Nanobody edits against a type III secretion needle E component

A helical surface that mixes exposed hydrophobic side chains with amides and charges sets a binder two tasks: covering the greasy groups and finding partners for the polar ones it buries alongside them. The target here was the E component of the type III secretion needle from Paraburkholderia, and the binder was a 117-residue nanobody. Every structure, and every gain, loss or neutral effect, was estimated by computation rather than measured.

Target sequence: MNLDDEMRDLRQADDAISAAQSRIGRQFELLQALDRDGHNTGQAEKLLAEMQKALQVMIQYRATIAAAIDSIKAKKL

Starting nanobody: QVQLQESGGGLVQPGGSLRLSCAASGSVVRNNGMGWYRQAPGKQREPVAISTSRGKTFYAEPVKGRFTISRDNAQNKVYLQMNSLKPEDTAVYYCWLQVPNSDEVSWGQGTQVTVSS

Predicted complex (target, then binder):
């Protein structure tokens, strides 16, 4: 395991987090459209909660990669 | 074309509060979803909160319980009350509006919020 591999994984994690945040933004738009038209929003709200839980898992995974990078850099001092 | 103008940003200590305001041109707030996104340095823009045209509110998990979105249809404004601010709340905050009869959204220019001791 080397710094280049960890940096690639960090970028991939950041890309996944960005995509998940974009999906949550679109879920906000769906909630507005459903509510505007008088439709029940319960299922869309439940999905929003699941999307936010998945995002938190991605953020935790990124944190483990960031810690590994810091450890590698500390060994090179 | 709807114009959005944010205000109320600034420098605040951790634990402090700020109230952001977004003024929209035209009488658009009454009938449209409006909300807030933010972008921290070196990060992608992320959703913060939405107020639907019928008054429901939804929040991103990191801000629940600390931030409150509200709207004033008569003044054509939306607000974001930010309490218990943390350094990770440091970002440029953007107002947005879903463009009527379109999938497109309109964005403001942003207002800087900095939470630092």
């Amino acid at each position: 395991m080397n710094l280049d591999d960890e940096m690639r994984d960090l970028r991939q994690a950041d890309d996944a987090i960005s995509a998940a945040q974009s999906r949550i933004g679109r879920q906000f738009e769906l909630l507005q459209a459903l509510d505007r038209d008088g439709h029940n929003t319960g299922q869309a709200e439940k999905l929003l909660a699941e999307m936010q839980k998945a995002l938190q898992v991605m953020i935790q995974y990124r944190a483990t990669i960031a810690a590994a990078i810091d450890s590698i850099k500390a060994k090179k001092l | 074309q709807v114009q959005l103008q944010e205000s109320g940003g600034g420098l605040v200590q951790p634990g402090g509060s700020l109230r952001l305001s977004c003024a929209a041109s035209g009488s658009v707030v009454r009938n449209n979803g409006m909300g807030w996104y933010r972008q921290a340095p070196g990060k992608q823009r992320e959703p913060v909160a939405i107020s639907t045209s019928r008054g429901k509110t939804f929040y991103a998990e990191p801000v629940k319980g600390r931030f409150t979105i509200s709207r004033d249809n008569a003044q054509n404004k939306v607000y974001l009350q930010m309490n218990s601010l943390k350094p990770e709340d440091t970002a440029v905050y953007y107002c947005w509006l879903q463009v009527p009869n379109s999938d497109e959204v309109s964005w403001g220019q942003g207002t800087q919020v900095t939470v630092s001791s």

Numbering runs sequentially along each chain, without an antibody scheme. In the starting model, the nanobody's CDR2 lay across target Phe28, Leu31, Gln32 and Asp35. Its framework residues Gln44, Glu46 and Pro47 covered the target between Ser18 and Phe28, while Trp96 of CDR3 rested against target Glu29.

The first mutant, p.Thr52Asn/p.Ser53Trp/p.Arg54Lys, came out far behind the starting design in the prediction. These CDR2 residues had supplied hydrogen bonds to target Gln32 and Asp35, and the mutant could not be placed reliably. Disrupting that network was a plausible cause, though no single edit could be blamed.

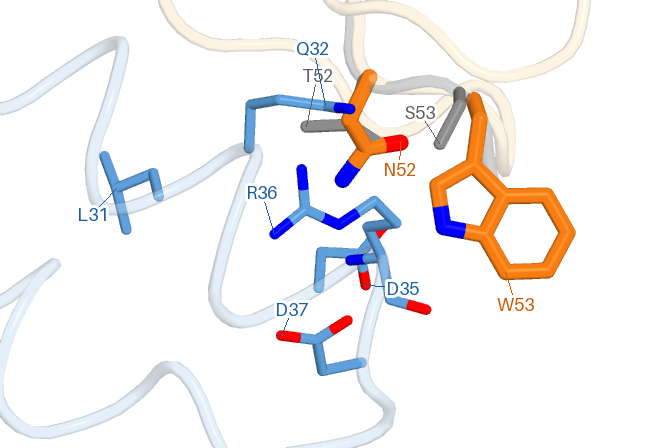
Edits p.Thr52Asn/p.Ser53Trp overlaid on the earlier pose near target Gln32 and Asp35, with old side chains gray, new ones orange and target residues blue. Each close-up shows one of several predicted models, with close polar atoms joined by dashes; some don't hold up in repeat predictions, and the text doesn't count them.

With p.Asn31His/p.Ile50Arg/p.Phe58Leu, computed binding went down sharply. Binder Asn31 in CDR1 had lacked a stable partner, but Ile50 and Phe58 in CDR2 had both covered target Phe28. No dependable pose emerged, perhaps because a charge and a smaller side chain suited that hydrophobic patch poorly.

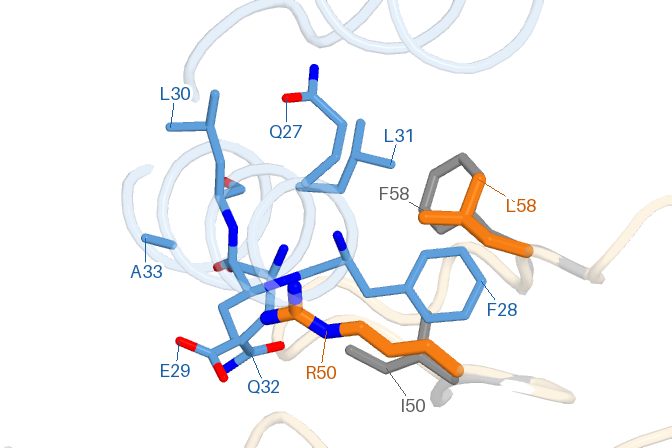
Edits p.Ile50Arg/p.Phe58Leu overlaid on the earlier pose near target Phe28 and Leu31.

The CDR3 edit p.Gln98Asp underperformed in silico. Where glutamine had only grazed target Glu29 and Gln32, aspartate made a hydrogen bond to Gln32 and a salt bridge to Arg36. However, framework contacts with target Ser18 and Gln21 were lost, suggesting that the local gain cost more at the other end of the interface.

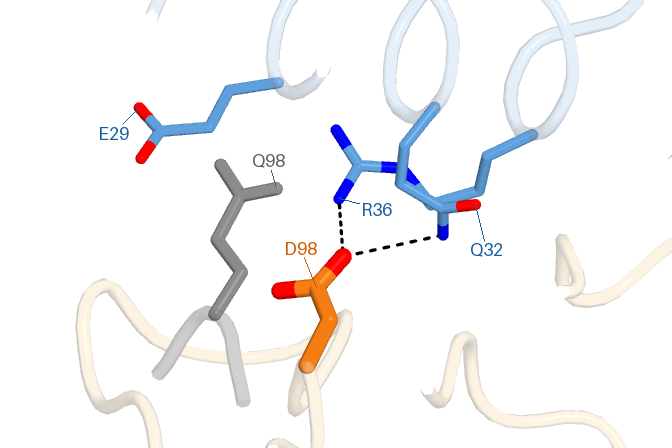
Edit p.Gln98Asp with target Glu29, Gln32 and Arg36.

The mutant p.Phe58Tyr/p.Asn101Arg came out behind in the prediction. The nanobody adopted a different pose, with its residue 58 leaving target Phe28, Leu31 and Glu45 for Gln60 and Thr64. In CDR3, previously unengaged position 101 now met target Gln12. The relocation left unclear how either edit would suit the original site.

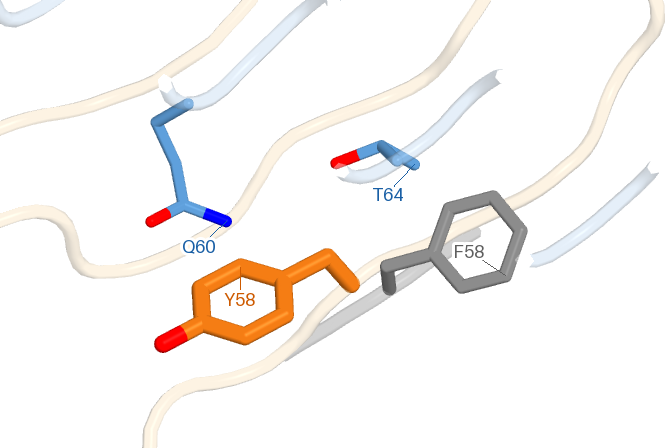
Edit p.Phe58Tyr near target Gln60 and Thr64, with the old binder overlaid on the new pose.

In CDR1, p.Gly33Leu sent computed binding far down. The glycine had just brushed target Gln32, and with leucine the complex could not be modelled with confidence. There may have been little room for a side chain.

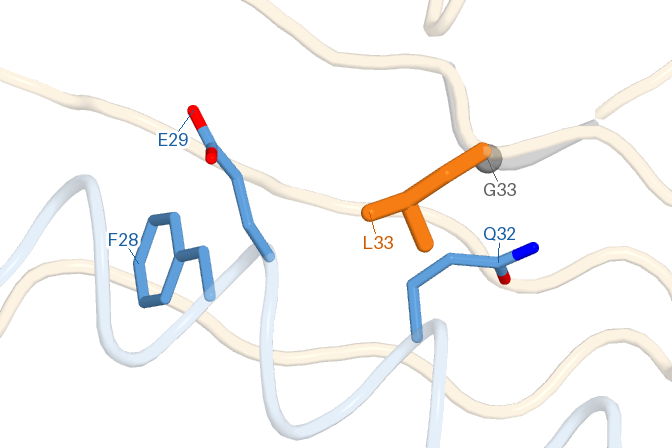
Edit p.Gly33Leu overlaid on the earlier pose near target Phe28, Glu29 and Gln32.

At the same position, p.Gly33Gln underperformed in silico, though less severely. The pose was again uncertain. Since polar and hydrophobic replacements both fell short, glycine's small size or backbone freedom probably mattered.

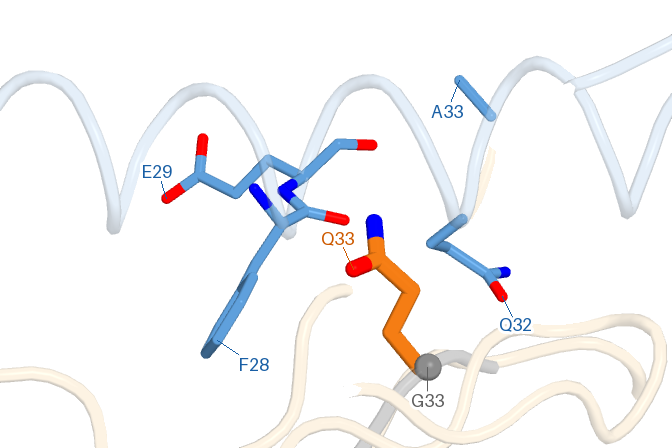
Edit p.Gly33Gln overlaid on the earlier pose near target Glu29 and Gln32.

The CDR2 edit p.Arg54Trp came out far behind in the prediction. Arginine had lain along target Asp35 and Arg36 and hydrogen-bonded to the Asp35 backbone. The mutant had no reliable placement, and a rigid ring may have been a poor substitute for that long, flexible donor.

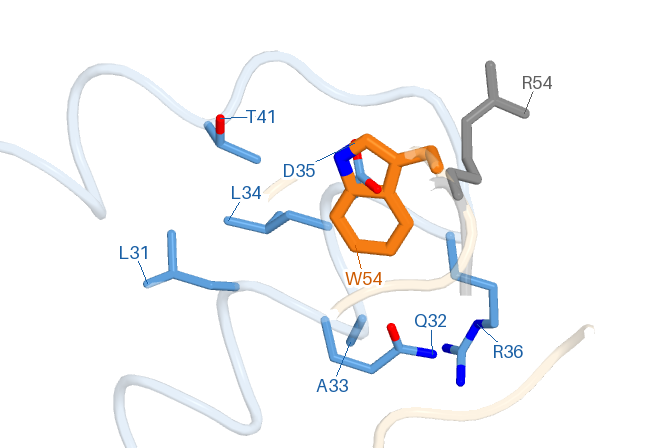
Edit p.Arg54Trp overlaid on the earlier pose near target Asp35 and Arg36.

Computed binding also went down steeply with p.Asn32Arg. This CDR1 asparagine had made only glancing contact with target Gln32, too little to explain why the pose became uncertain. Arginine's bulk or charge may have disturbed the loop.

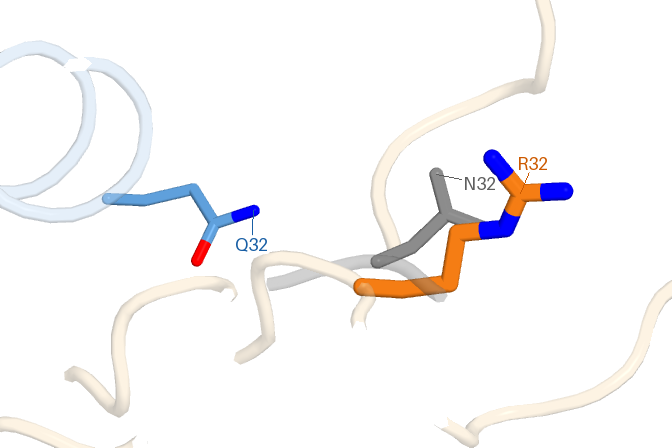
Edit p.Asn32Arg overlaid on the earlier pose near target Gln32.

The mutant p.Phe58Tyr/p.Pro100Asp/p.Asn101Arg outperformed the starting design in silico and became the best design so far. Binder Tyr58 retained the contacts with target Phe28, Leu31 and Glu45, reached Leu48 and added a hydrogen bond to Glu45. In CDR3, Asp100 formed a salt bridge with target Arg36 where proline had had no lasting contact, Arg101 grazed Arg36, and Gln98 settled against target Glu29. Only p.Pro100Asp distinguished this mutant from the pair that had relocated, so the salt bridge may have helped hold the original pose.

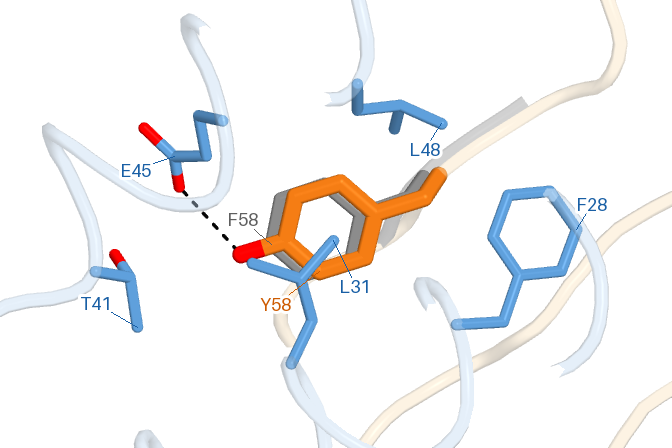
Edit p.Phe58Tyr with target Phe28, Leu31, Glu45 and Leu48.

On that background, p.Tyr58Thr came out far behind in the prediction. No trustworthy pose remained. Threonine kept a hydroxyl but was presumably too short to cover target Phe28, Leu31 and Leu48 or to reach Glu45.

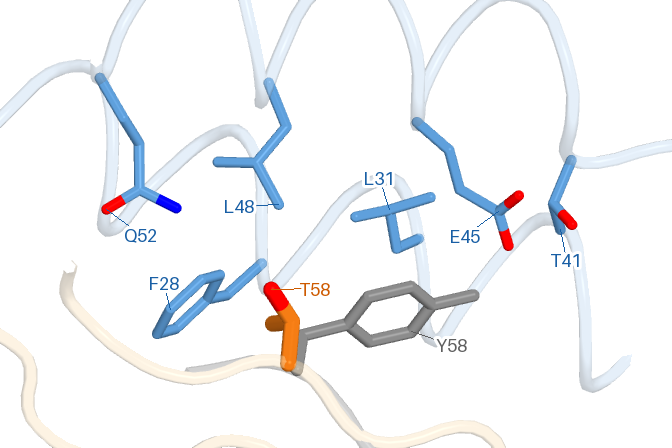
Edit p.Tyr58Thr overlaid on the earlier pose near target Phe28, Leu31, Glu45 and Leu48.

The mutant p.Asn32Gly/p.Gly33Arg/p.Tyr59Phe underperformed badly in silico, and its placement was unresolved. The two CDR1 residues had skimmed target Gln32, while Tyr59 in CDR2 had bonded to target Gln52 through backbone, which phenylalanine could in principle preserve. Earlier results made the loss of Gly33 a suspect, without isolating it here.

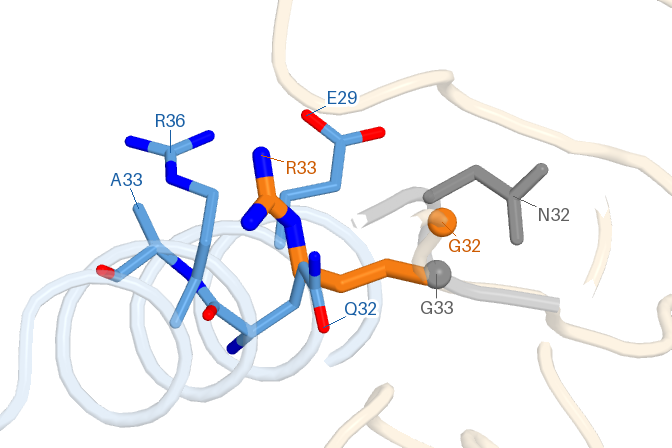
Edits p.Asn32Gly/p.Gly33Arg overlaid on the earlier pose near target Glu29, Gln32 and Arg36.

With p.Ile50Met, computed binding went up, and this became the best design so far. Isoleucine had contacted only target Phe28, whereas methionine also lay against Gln32. Its longer, unbranched chain probably extended the coverage while staying hydrophobic.

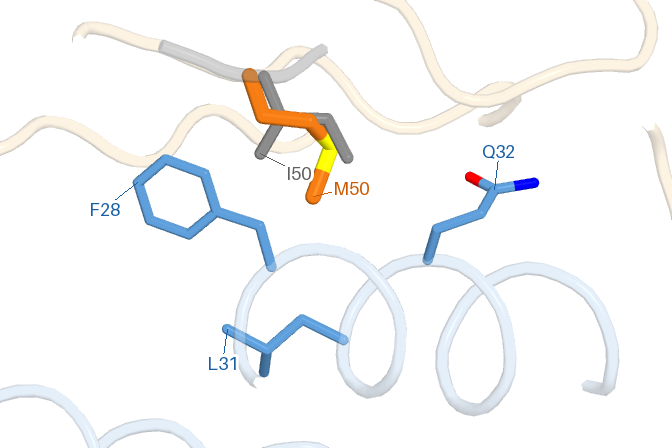
Edit p.Ile50Met with target Phe28, Leu31 and Gln32.

The CDR3 pair p.Asp100Met/p.Arg101Gln came out far behind in the prediction. In the best design so far, Asp100 had formed a salt bridge with target Arg36, and Arg101 one with target Asp37 despite lying close to the like-charged Arg36. Methionine merely brushed Arg36 and glutamine found no regular partner, so losing both charge pairs was the likely cost.

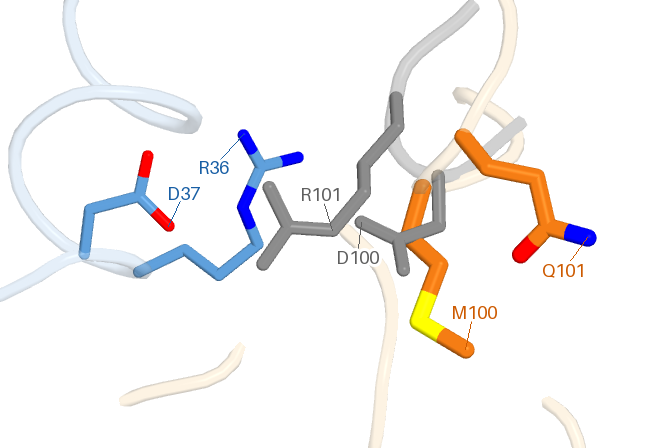
Edits p.Asp100Met/p.Arg101Gln with target Arg36 and Asp37.

Computed binding went down heavily with p.Met50Gln/p.Tyr58Phe/p.Tyr59Ile. Binder Gln50 kept target Phe28 but lost Gln32, Phe58 lost the hydrogen bond to target Glu45, and Ile59 scarcely reached target Gln52. The pose shifted, trading the Glu46 and Pro47 contacts with target Gln21 for other framework contacts at target Asp14, Ile17 and Gln21. These effects could not be separated.

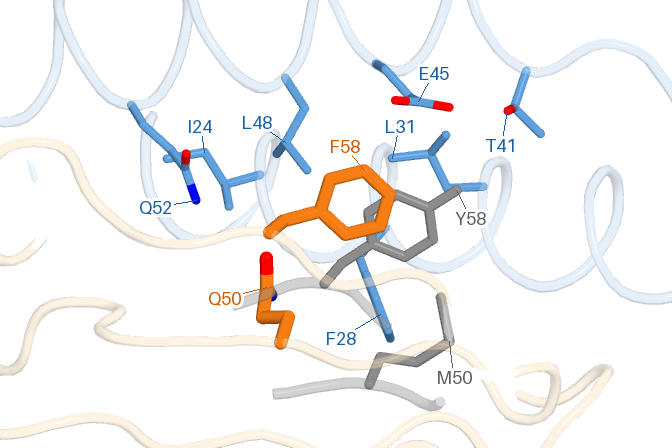
Edits p.Met50Gln/p.Tyr58Phe with target Phe28, Leu31, Glu45 and Gln52.

The single edit p.Arg101Ala underperformed in silico. Alanine made no lasting target contact, giving up the salt bridge to Asp37 and the packing against Arg36. Those interactions apparently outweighed any repulsion between the two arginines.

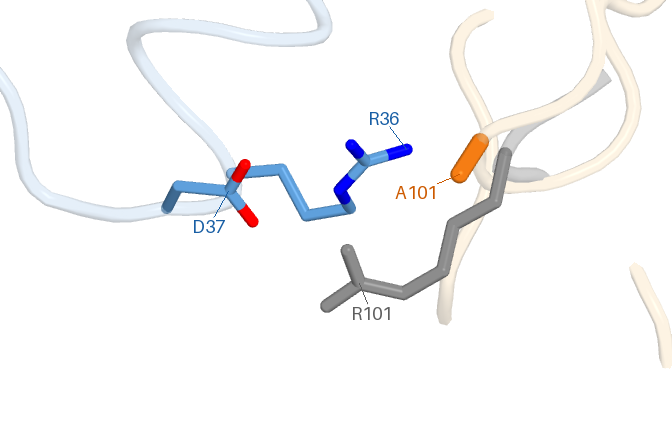
Edit p.Arg101Ala with target Arg36 and Asp37.

The mutant p.Asn32Ser/p.Gln98Asn came out ahead in the prediction and was kept. Binder Ser32 grazed target Gln32 as asparagine had, and Asn98 exchanged firm contact with target Glu29 for light contact with Glu29 and Gln32. Nearby, binder Asn31 gained a backbone hydrogen bond to target Gln32. The shorter side chains may have let CDR1 settle, but neither edit was tested alone.

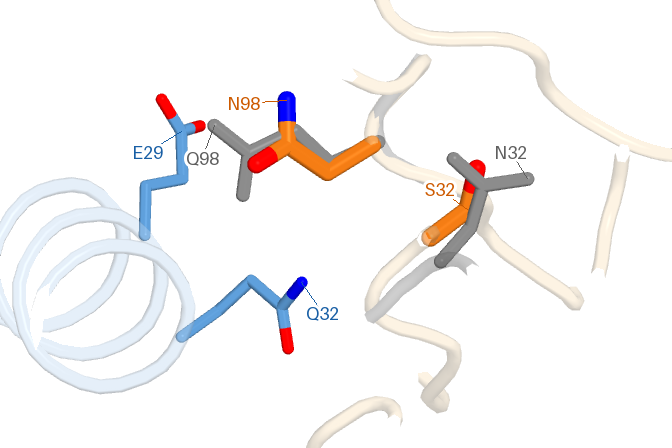
Edits p.Asn32Ser/p.Gln98Asn with target Glu29 and Gln32.

That design was the best overall, far ahead of the start in computed binding and with a confidently predicted interface. It carried p.Asn32Ser/p.Ile50Met/p.Phe58Tyr/p.Gln98Asn/p.Pro100Asp/p.Asn101Arg.

Final nanobody: QVQLQESGGGLVQPGGSLRLSCAASGSVVRNSGMGWYRQAPGKQREPVAMSTSRGKTYYAEPVKGRFTISRDNAQNKVYLQMNSLKPEDTAVYYCWLNVDRSDEVSWGQGTQVTVSS

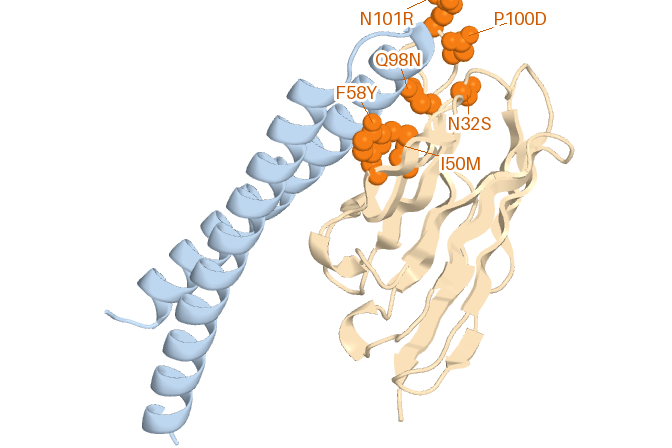
The final complex, with the target pale blue, the binder pale orange and side chains that differ from the start as orange spheres.

For this target, the predictions favored hydrophobic cover over Phe28, Leu31 and Leu48, supplied by methionine at binder position 50 and an aromatic ring at 58, where tyrosine also bonded to target Glu45. Around that patch, they favored keeping the small polar Thr52 and Ser53 against target Asp35 and Gln32, the neighboring Arg54, and the framework contacts around target Gln21. In CDR3, they favored an acid at 100 facing target Arg36 and arginine at 101, although the latter's salt bridge to target Asp37 was absent from the final model. They also favored glycine at binder position 33 and, as a pair, short neutral residues at 32 and 98. The changes to avoid, by the same predictions, were bulk at binder positions 32 and 33, tryptophan at 54, a short side chain at 58, removal of the charges at 100 and 101, and an acid at 98, whose new salt bridge came with lost contacts elsewhere.